# Stepwise edits to a minibinder for a BclA C-terminal domain-containing protein

The target was a BclA C-terminal domain-containing protein from an unclassified Clostridium.

Target sequence: MGPCTSNRPLAICTAPCNGGGNGGAGFTDYAYIYNLGEQEVEKGTDVKFSNNEILSGGITHTPGEEEIALAKAGVYYIEYYAYAQTPTQFGLYLDGNLISVSTVYSQGNSAAPIMGMAIVRIANPGDLTLRLIDTAGMSTTLMDDKPATSDIDSVTASIVIIRIAD

Starting binder: QLSQLELALAMVQSALEAYREYLAGRVDDDTDEIFRRYMDRFFRENGIDPDSPDGRSVRDRFQRLFGQLRDLARRDR

Here is the predicted structure of the unmutated complex.
């Protein structure tokens, strides 16, 4: 089997794409992006991410913004986390369109974490967002549920993005 | 101690290796055996106690990831 070759949707390269600097051969396009501290998110709107820990390859993001730009088409592994005050449903959107129902996760308890993960085909470059699809009421709060004495804000939402194939 | 990103990169790399073996179509291997071998190796190489809360979380994530890759392979066959 040669390098990543396929004329079929959702085909996965049998060899990893060229790697970045995390211990050898592997991936070149990846990111870890997160939000520190509390954020109110209105139903039907996107989470803002306050910080970039790592941005590599064609993945870019401006701190404080909702949009994460994916400059390359390909197959992506995406994992996200949020800790919200109310029951929530989140999903991943590209240029304002839901990428797939496989990115949609729901959590029915108050003050509880939600995690989602999916492998998705991104056919065209675009802006990825994490959207609060639904919640009880008009909004939720991403909660920094830290001890009252702490000087350190906590991660209240995060996203890991890895481009795994062409 | 691995960061969230480093752990995700390592898991995805291992799952793609398992997927490559699955695509090779070996009659002697079933998907449960491929999963067990790559998961056991992942725990060993990353120093993760399989019975810890971290180990259970990693197993769940790896299992989901490998399953999604297998589903893609089945749709392509």
């Amino acid at each position: 089997m040669g390098p990543c070759t396929s004329n079929r949707p959702l085909a996965i390269c049998t060899a990893p794409c060229n790697g970045g600097g995390n211990g050898g051969a592997g991936f070149t396009d990846y990111a870890y992006i997160y939000n520190l501290g509390e954020q109110e998110v209105e139903k039907g709107t996107d989470v803002k991410f306050s910080n970039n820990e790592i941005l590599s390859g064609g993945i870019t993001h401006t701190p404080g913004e909702e949009e994460i730009a994916l400059a390359k088409a390909g197959v992506y592994y995406i994992e996200y986390y949020a800790y919200a005050q109310t029951p929530t449903q989140f999903g991943l959107y590209l240029d304002g369109n839901l990428i797939s129902v496989s990115t949609v996760y729901s959590q029915g308890n108050s003050a509880a974490p939600i995690m989602g993960m999916a492998i998705v085909r991104i056919a065209n470059p675009g802006d990825l967002t994490l959207r609060l699809i639904d919640t009880a009421g008009m909004s939720t709060t991403l909660m920094d549920d830290k001890p009252a004495t702490s000087d350190i804000d906590s991660v209240t939402a995060s996203i890991v993005i890895i481009r795994i194939a062409d | 101690q691995l960061s969230q990103l480093e752990l995700a990169l390592a898991m995805v790399q291992s799952a793609l290796e398992a997927y490559r073996e699955y695509l090779a179509g070996r009659v002697d291997d079933d998907t449960d055996e491929i999963f067990r071998r790559y998961m056991d190796r992942f725990f060993r190489e990353n120093g993760i106690d399989p019975d810890s809360p971290d180990g259970r979380s990693v197993r769940d994530r790896f299992q989901r990831l490998f399953g999604q890759l297998r589903d893609l392979a089945r749709r392509d066959r």

All structures and effects on binding are computed estimates, presumably reasonable but not measured.

## The third helix and the target strands

Step 1 made the edit L65->Y in the binder's third helix, where leucine had packed against target Y77 and I119. Predicted binding fell relative to the starting design, which remained the baseline. The variant could not be placed reliably, perhaps because the ring was too bulky for this site.

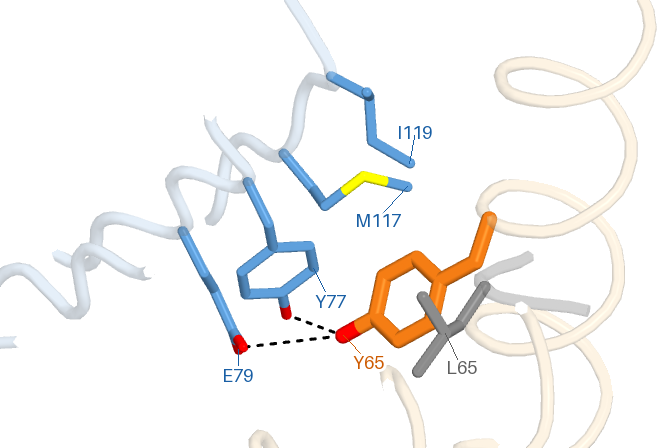
L65->Y near target Y77, E79, M117 and I119, with the old side chain gray, the new one orange and target residues blue. These views use one predicted model apiece and draw its polar contacts as dashes; the text goes by what most predictions agree on, which may be fewer bonds.

Step 2 combined R64->M and Q68->F. R64 had rested on target M117, while Q68 had touched I119 and hydrogen-bonded to its backbone. Versus the baseline, the pair was predicted to bind worse and was dropped. Its placement was uncertain. Phenylalanine cannot form that side-chain hydrogen bond, although either edit could have been responsible.

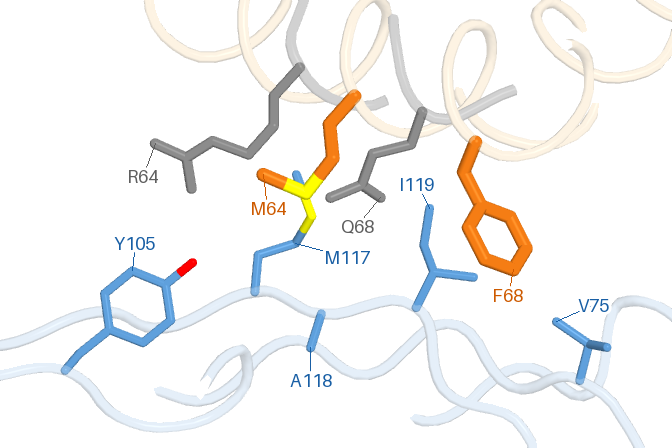
R64->M and Q68->F near target Y105, M117, A118 and I119.

Step 3 introduced D76->E, replacing an aspartate that only grazed target P9 and L10. The variant appeared to bind more strongly in the model and became the baseline. E76 formed a salt bridge with target R121, and binder L72 gained contact with V75. The extra methylene probably brought the carboxylate within reach of the arginine.

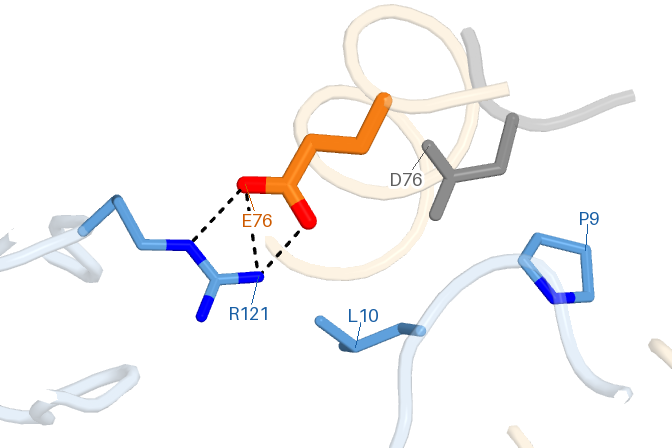
D76->E near target P9, L10 and R121, with the two models superposed.

Step 4 tested L69->V, where leucine had lain against target I119. The computed outcome was strongly negative, and leucine was kept. No dependable binding mode emerged. Valine is shorter and less favorable in helices, so packing or helix stability may have suffered.

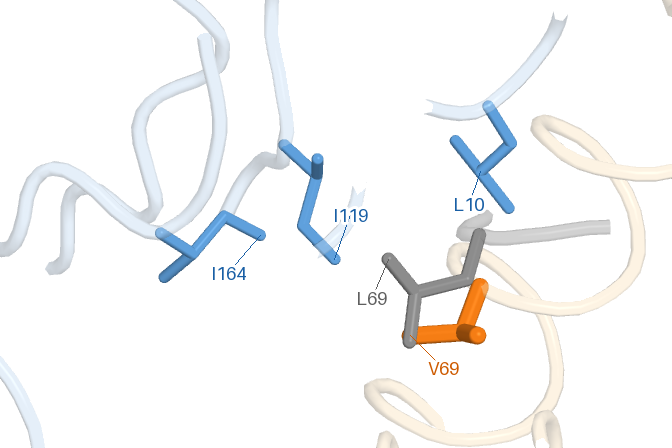
L69->V near target L10, I119 and I164.

Step 5 applied R64->Y alone to the arginine resting on target M117. This pushed predicted binding downward and was discarded. The complex was poorly defined, suggesting that a rigid ring fitted less readily here than a flexible chain.

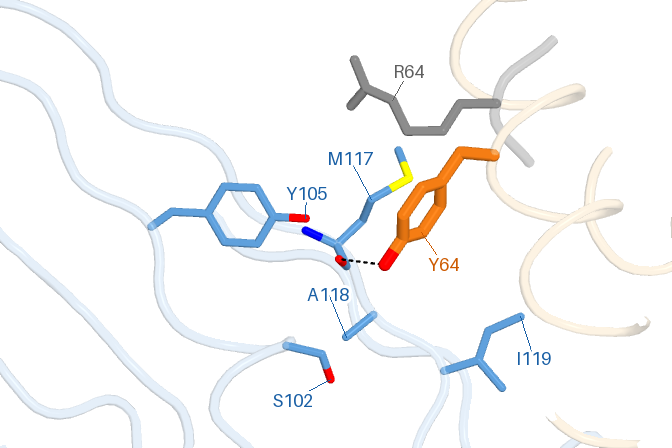
R64->Y near target Y105, M117 and I119.

## The first helix and neighboring contacts

Step 6 paired L16->F with Y19->F in the binder's first helix. L16 had contacted target I12, F27 and I164, and Y19 had contacted I12. Predicted engagement was greatly reduced, so neither edit was retained. The variant had no reliable placement. Crowding at position 16 or loss of the tyrosine hydroxyl could explain this.

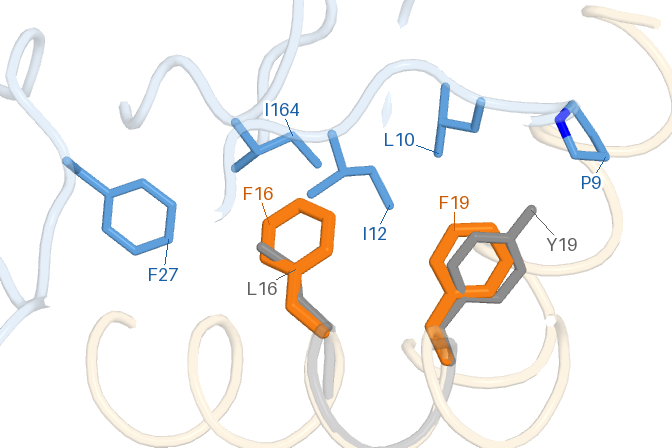
L16->F and Y19->F near target I12, F27 and I164, superposed on the baseline complex.

Step 7 made Q4->P. Glutamine had hydrogen-bonded to target Y32 and E79 and packed against Y32 and V160. Versus the baseline, the variant was predicted to bind better and was adopted. P4 kept only the packing on Y32, and binder L23 lost contact with target P9. These losses do not explain the gain, though proline often suits the first turn of a helix and may have steadied it.

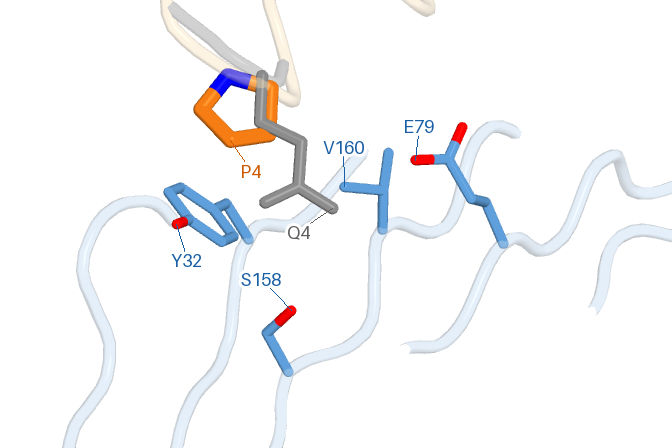
Q4->P near target Y32, E79 and V160.

Step 8 introduced L65->I at the third-helix leucine touching target Y77 and I119. Modelled binding was stronger, and the edit was carried forward. I65 retained Y77 but no longer packed against I119. Together with step 1, this suggested a site sensitive to shape, preferring a compact aliphatic group to a ring.

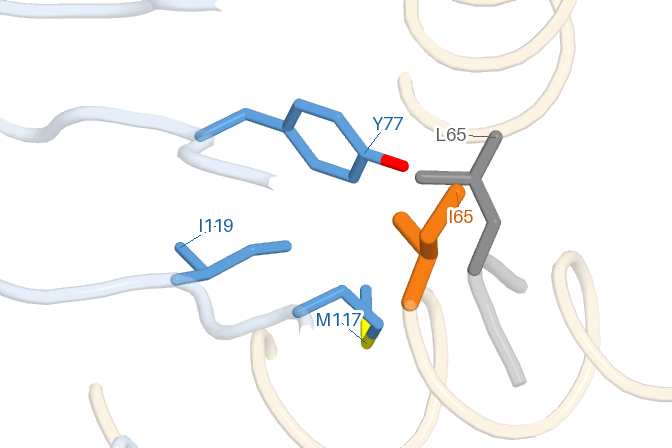
L65->I near target Y77, M117 and I119.

Step 9 combined A8->F and E76->S. A8 had only brushed target Y77, E79, V160 and I162, while E76 had packed and formed a salt bridge with R121. The computed outcome was sharply negative, and the baseline stood. No clear arrangement was obtained. The ring may have overfilled a tight space, and serine removed the charge pairing, but the effects were not separated.

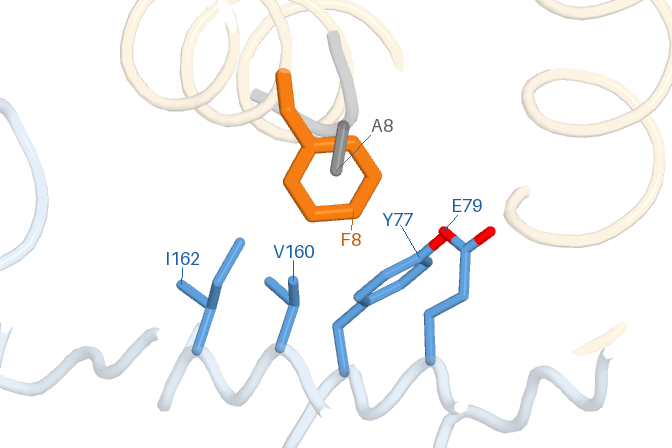
A8->F near target Y77, E79, V160 and I162.

## Contact residues and positions away from the interface

Step 10 made F42->M in the second helix, with R64->N and R70->L in the third. Only R64 had steadily touched the target, at M117. The set raised predicted binding and became the baseline. N64 still met M117, M42 and L70 made no lasting contact, and binder L9 lost target Y30. The contacts offered no clear explanation, and no single edit could be credited.

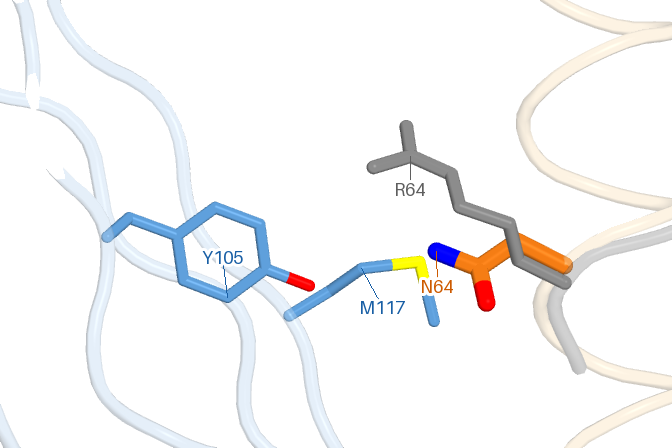
R64->N near target Y105 and M117, with the two models superposed.

Step 11 tested V12->N, where the first-helix valine had packed against target F27, Y77 and I164. Predicted engagement dropped steeply, and the variant was set aside. Its position on the target was unresolved. An amide may be costly to bury on this largely nonpolar patch, at least in this sequence background.

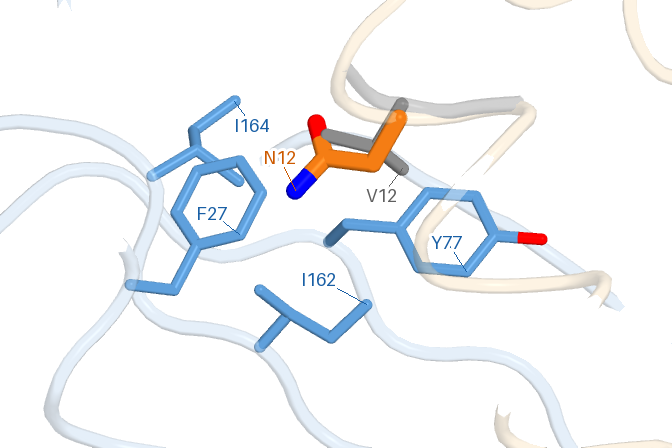
V12->N near target F27, Y77, I162 and I164, superposed on the baseline complex.

Step 12 repeated V12->N on the same baseline and added D54->Y, at a third-helix position with no steady target contact. The pair was predicted to bind better than the baseline, and both edits were kept. N12 touched the same residues as valine had. Binder A8, L9 and I65 gained packing on target Y77, Y30 and I119, respectively. D54->Y thus reversed the result of step 11, yet Y54 made no persistent contact, so its effect was presumably indirect.

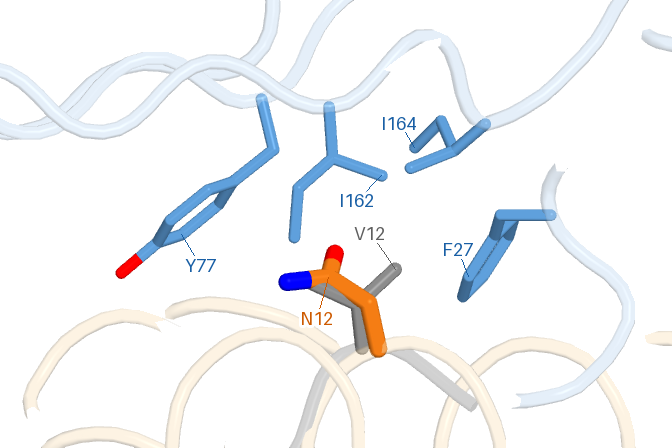
V12->N near target F27, Y77, I162 and I164.

Step 13 combined P53->A and G67->I, two third-helix positions that had not consistently touched the target. The variant was expected to bind about as strongly as the baseline and was not adopted. Neither new side chain engaged the target, consistent with the flat result.

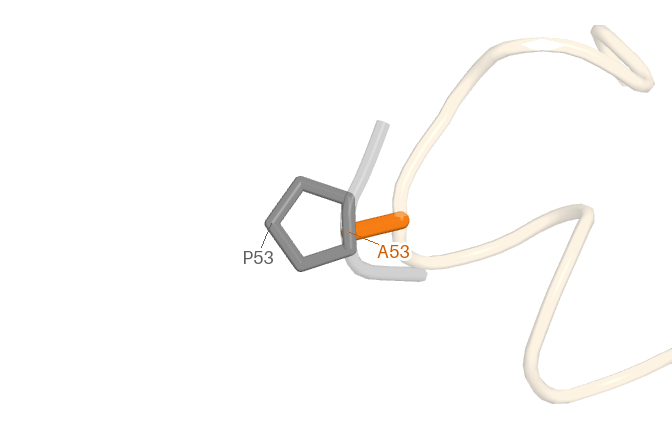
P53->A, with no target residue close enough to be drawn.

Step 14 paired Y22->N with E76->W. Y22 had rested on target R8, and E76 had formed the salt bridge to R121. The computed outcome was strongly negative, and both edits were dropped. The binder shifted, N22 lost steady contact, and W76 packed against R121 without a salt bridge. As in step 9, losing the charge was a plausible cause, confounded by a second edit.

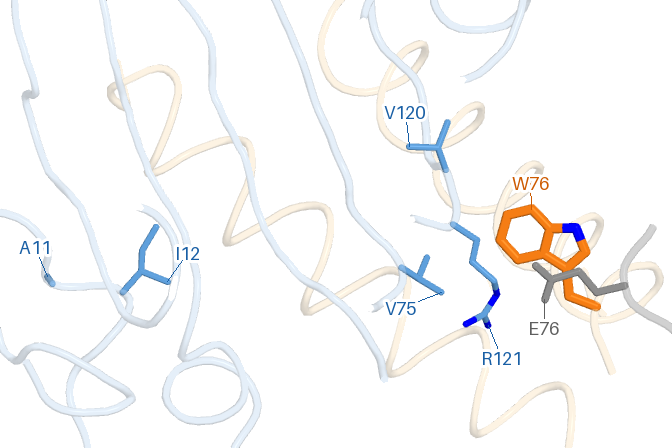
E76->W near target V75, V120 and R121.

Step 15 combined F66->K with G67->I, where neither original residue had made sustained target contact. This moved predicted binding upward, and the pair was retained. Both positions stayed off the interface, and binder L69 lost contact with target I119, leaving the gain unexplained by contacts. Step 13 pointed toward F66->K as a contributor, but that edit was never tested alone.

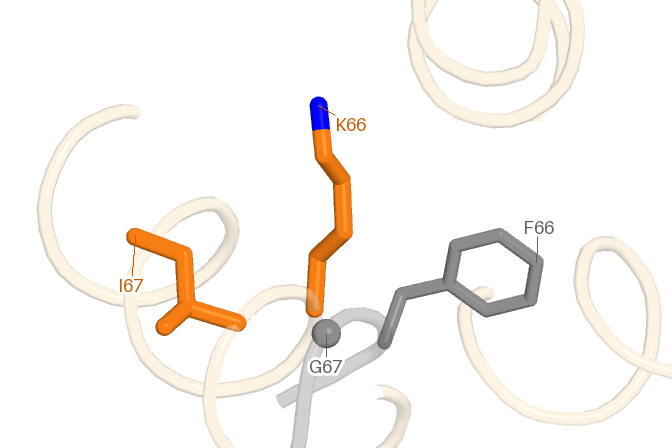
F66->K and G67->I, with no target residue close enough to be drawn.

## The assembled interface

The best design carried Q4->P, V12->N, F42->M, D54->Y, R64->N, L65->I, F66->K, G67->I, R70->L and D76->E. It was predicted to bind far better than the starting design, with a confidently modelled interface.

Final binder: QLSPLELALAMNQSALEAYREYLAGRVDDDTDEIFRRYMDRMFRENGIDPDSPYGRSVRDRFQNIKIQLLDLARRER

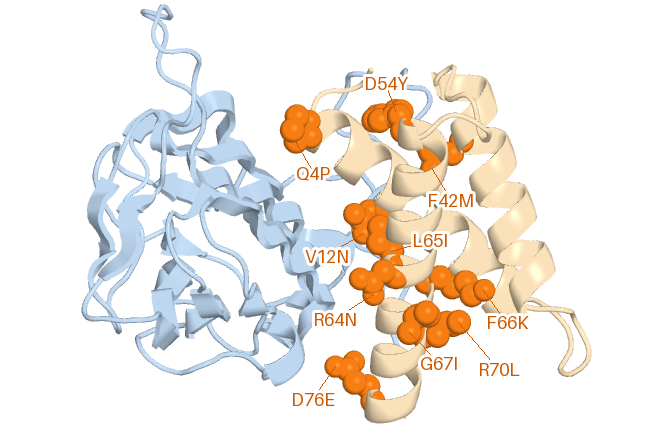
The final complex, with the target pale blue, the binder pale orange and side chains differing from the start as orange spheres.

The predictions favored two helices lying across the target's strands and adjoining loops. On the first, P4, L5, A8, L9 and L16 supplied small or aliphatic side chains against target F27, Y30, Y32, I54, Y77, I162 and I164, while Y19 met L10. Asparagine at position 12 was favored only alongside Y54.

On the third helix, the models favored aliphatic I65 against target Y77, M117 and I119, with N64 on M117 and L72 on V75. Polar anchors completed the interface: R61 paired with target E79, Q68 hydrogen-bonded to the backbone of M117 and I119, and the long acidic E76 paired with R121. Of these anchors, only E76 was supported by a single edit.

The predictions argued against tyrosine at binder positions 64 and 65 and against valine at 69, even though L69 ultimately lost its target contact. Paired edits also cautioned, less conclusively, against aromatic rings at 8, 16 and 68 and against removing the negative charge at 76.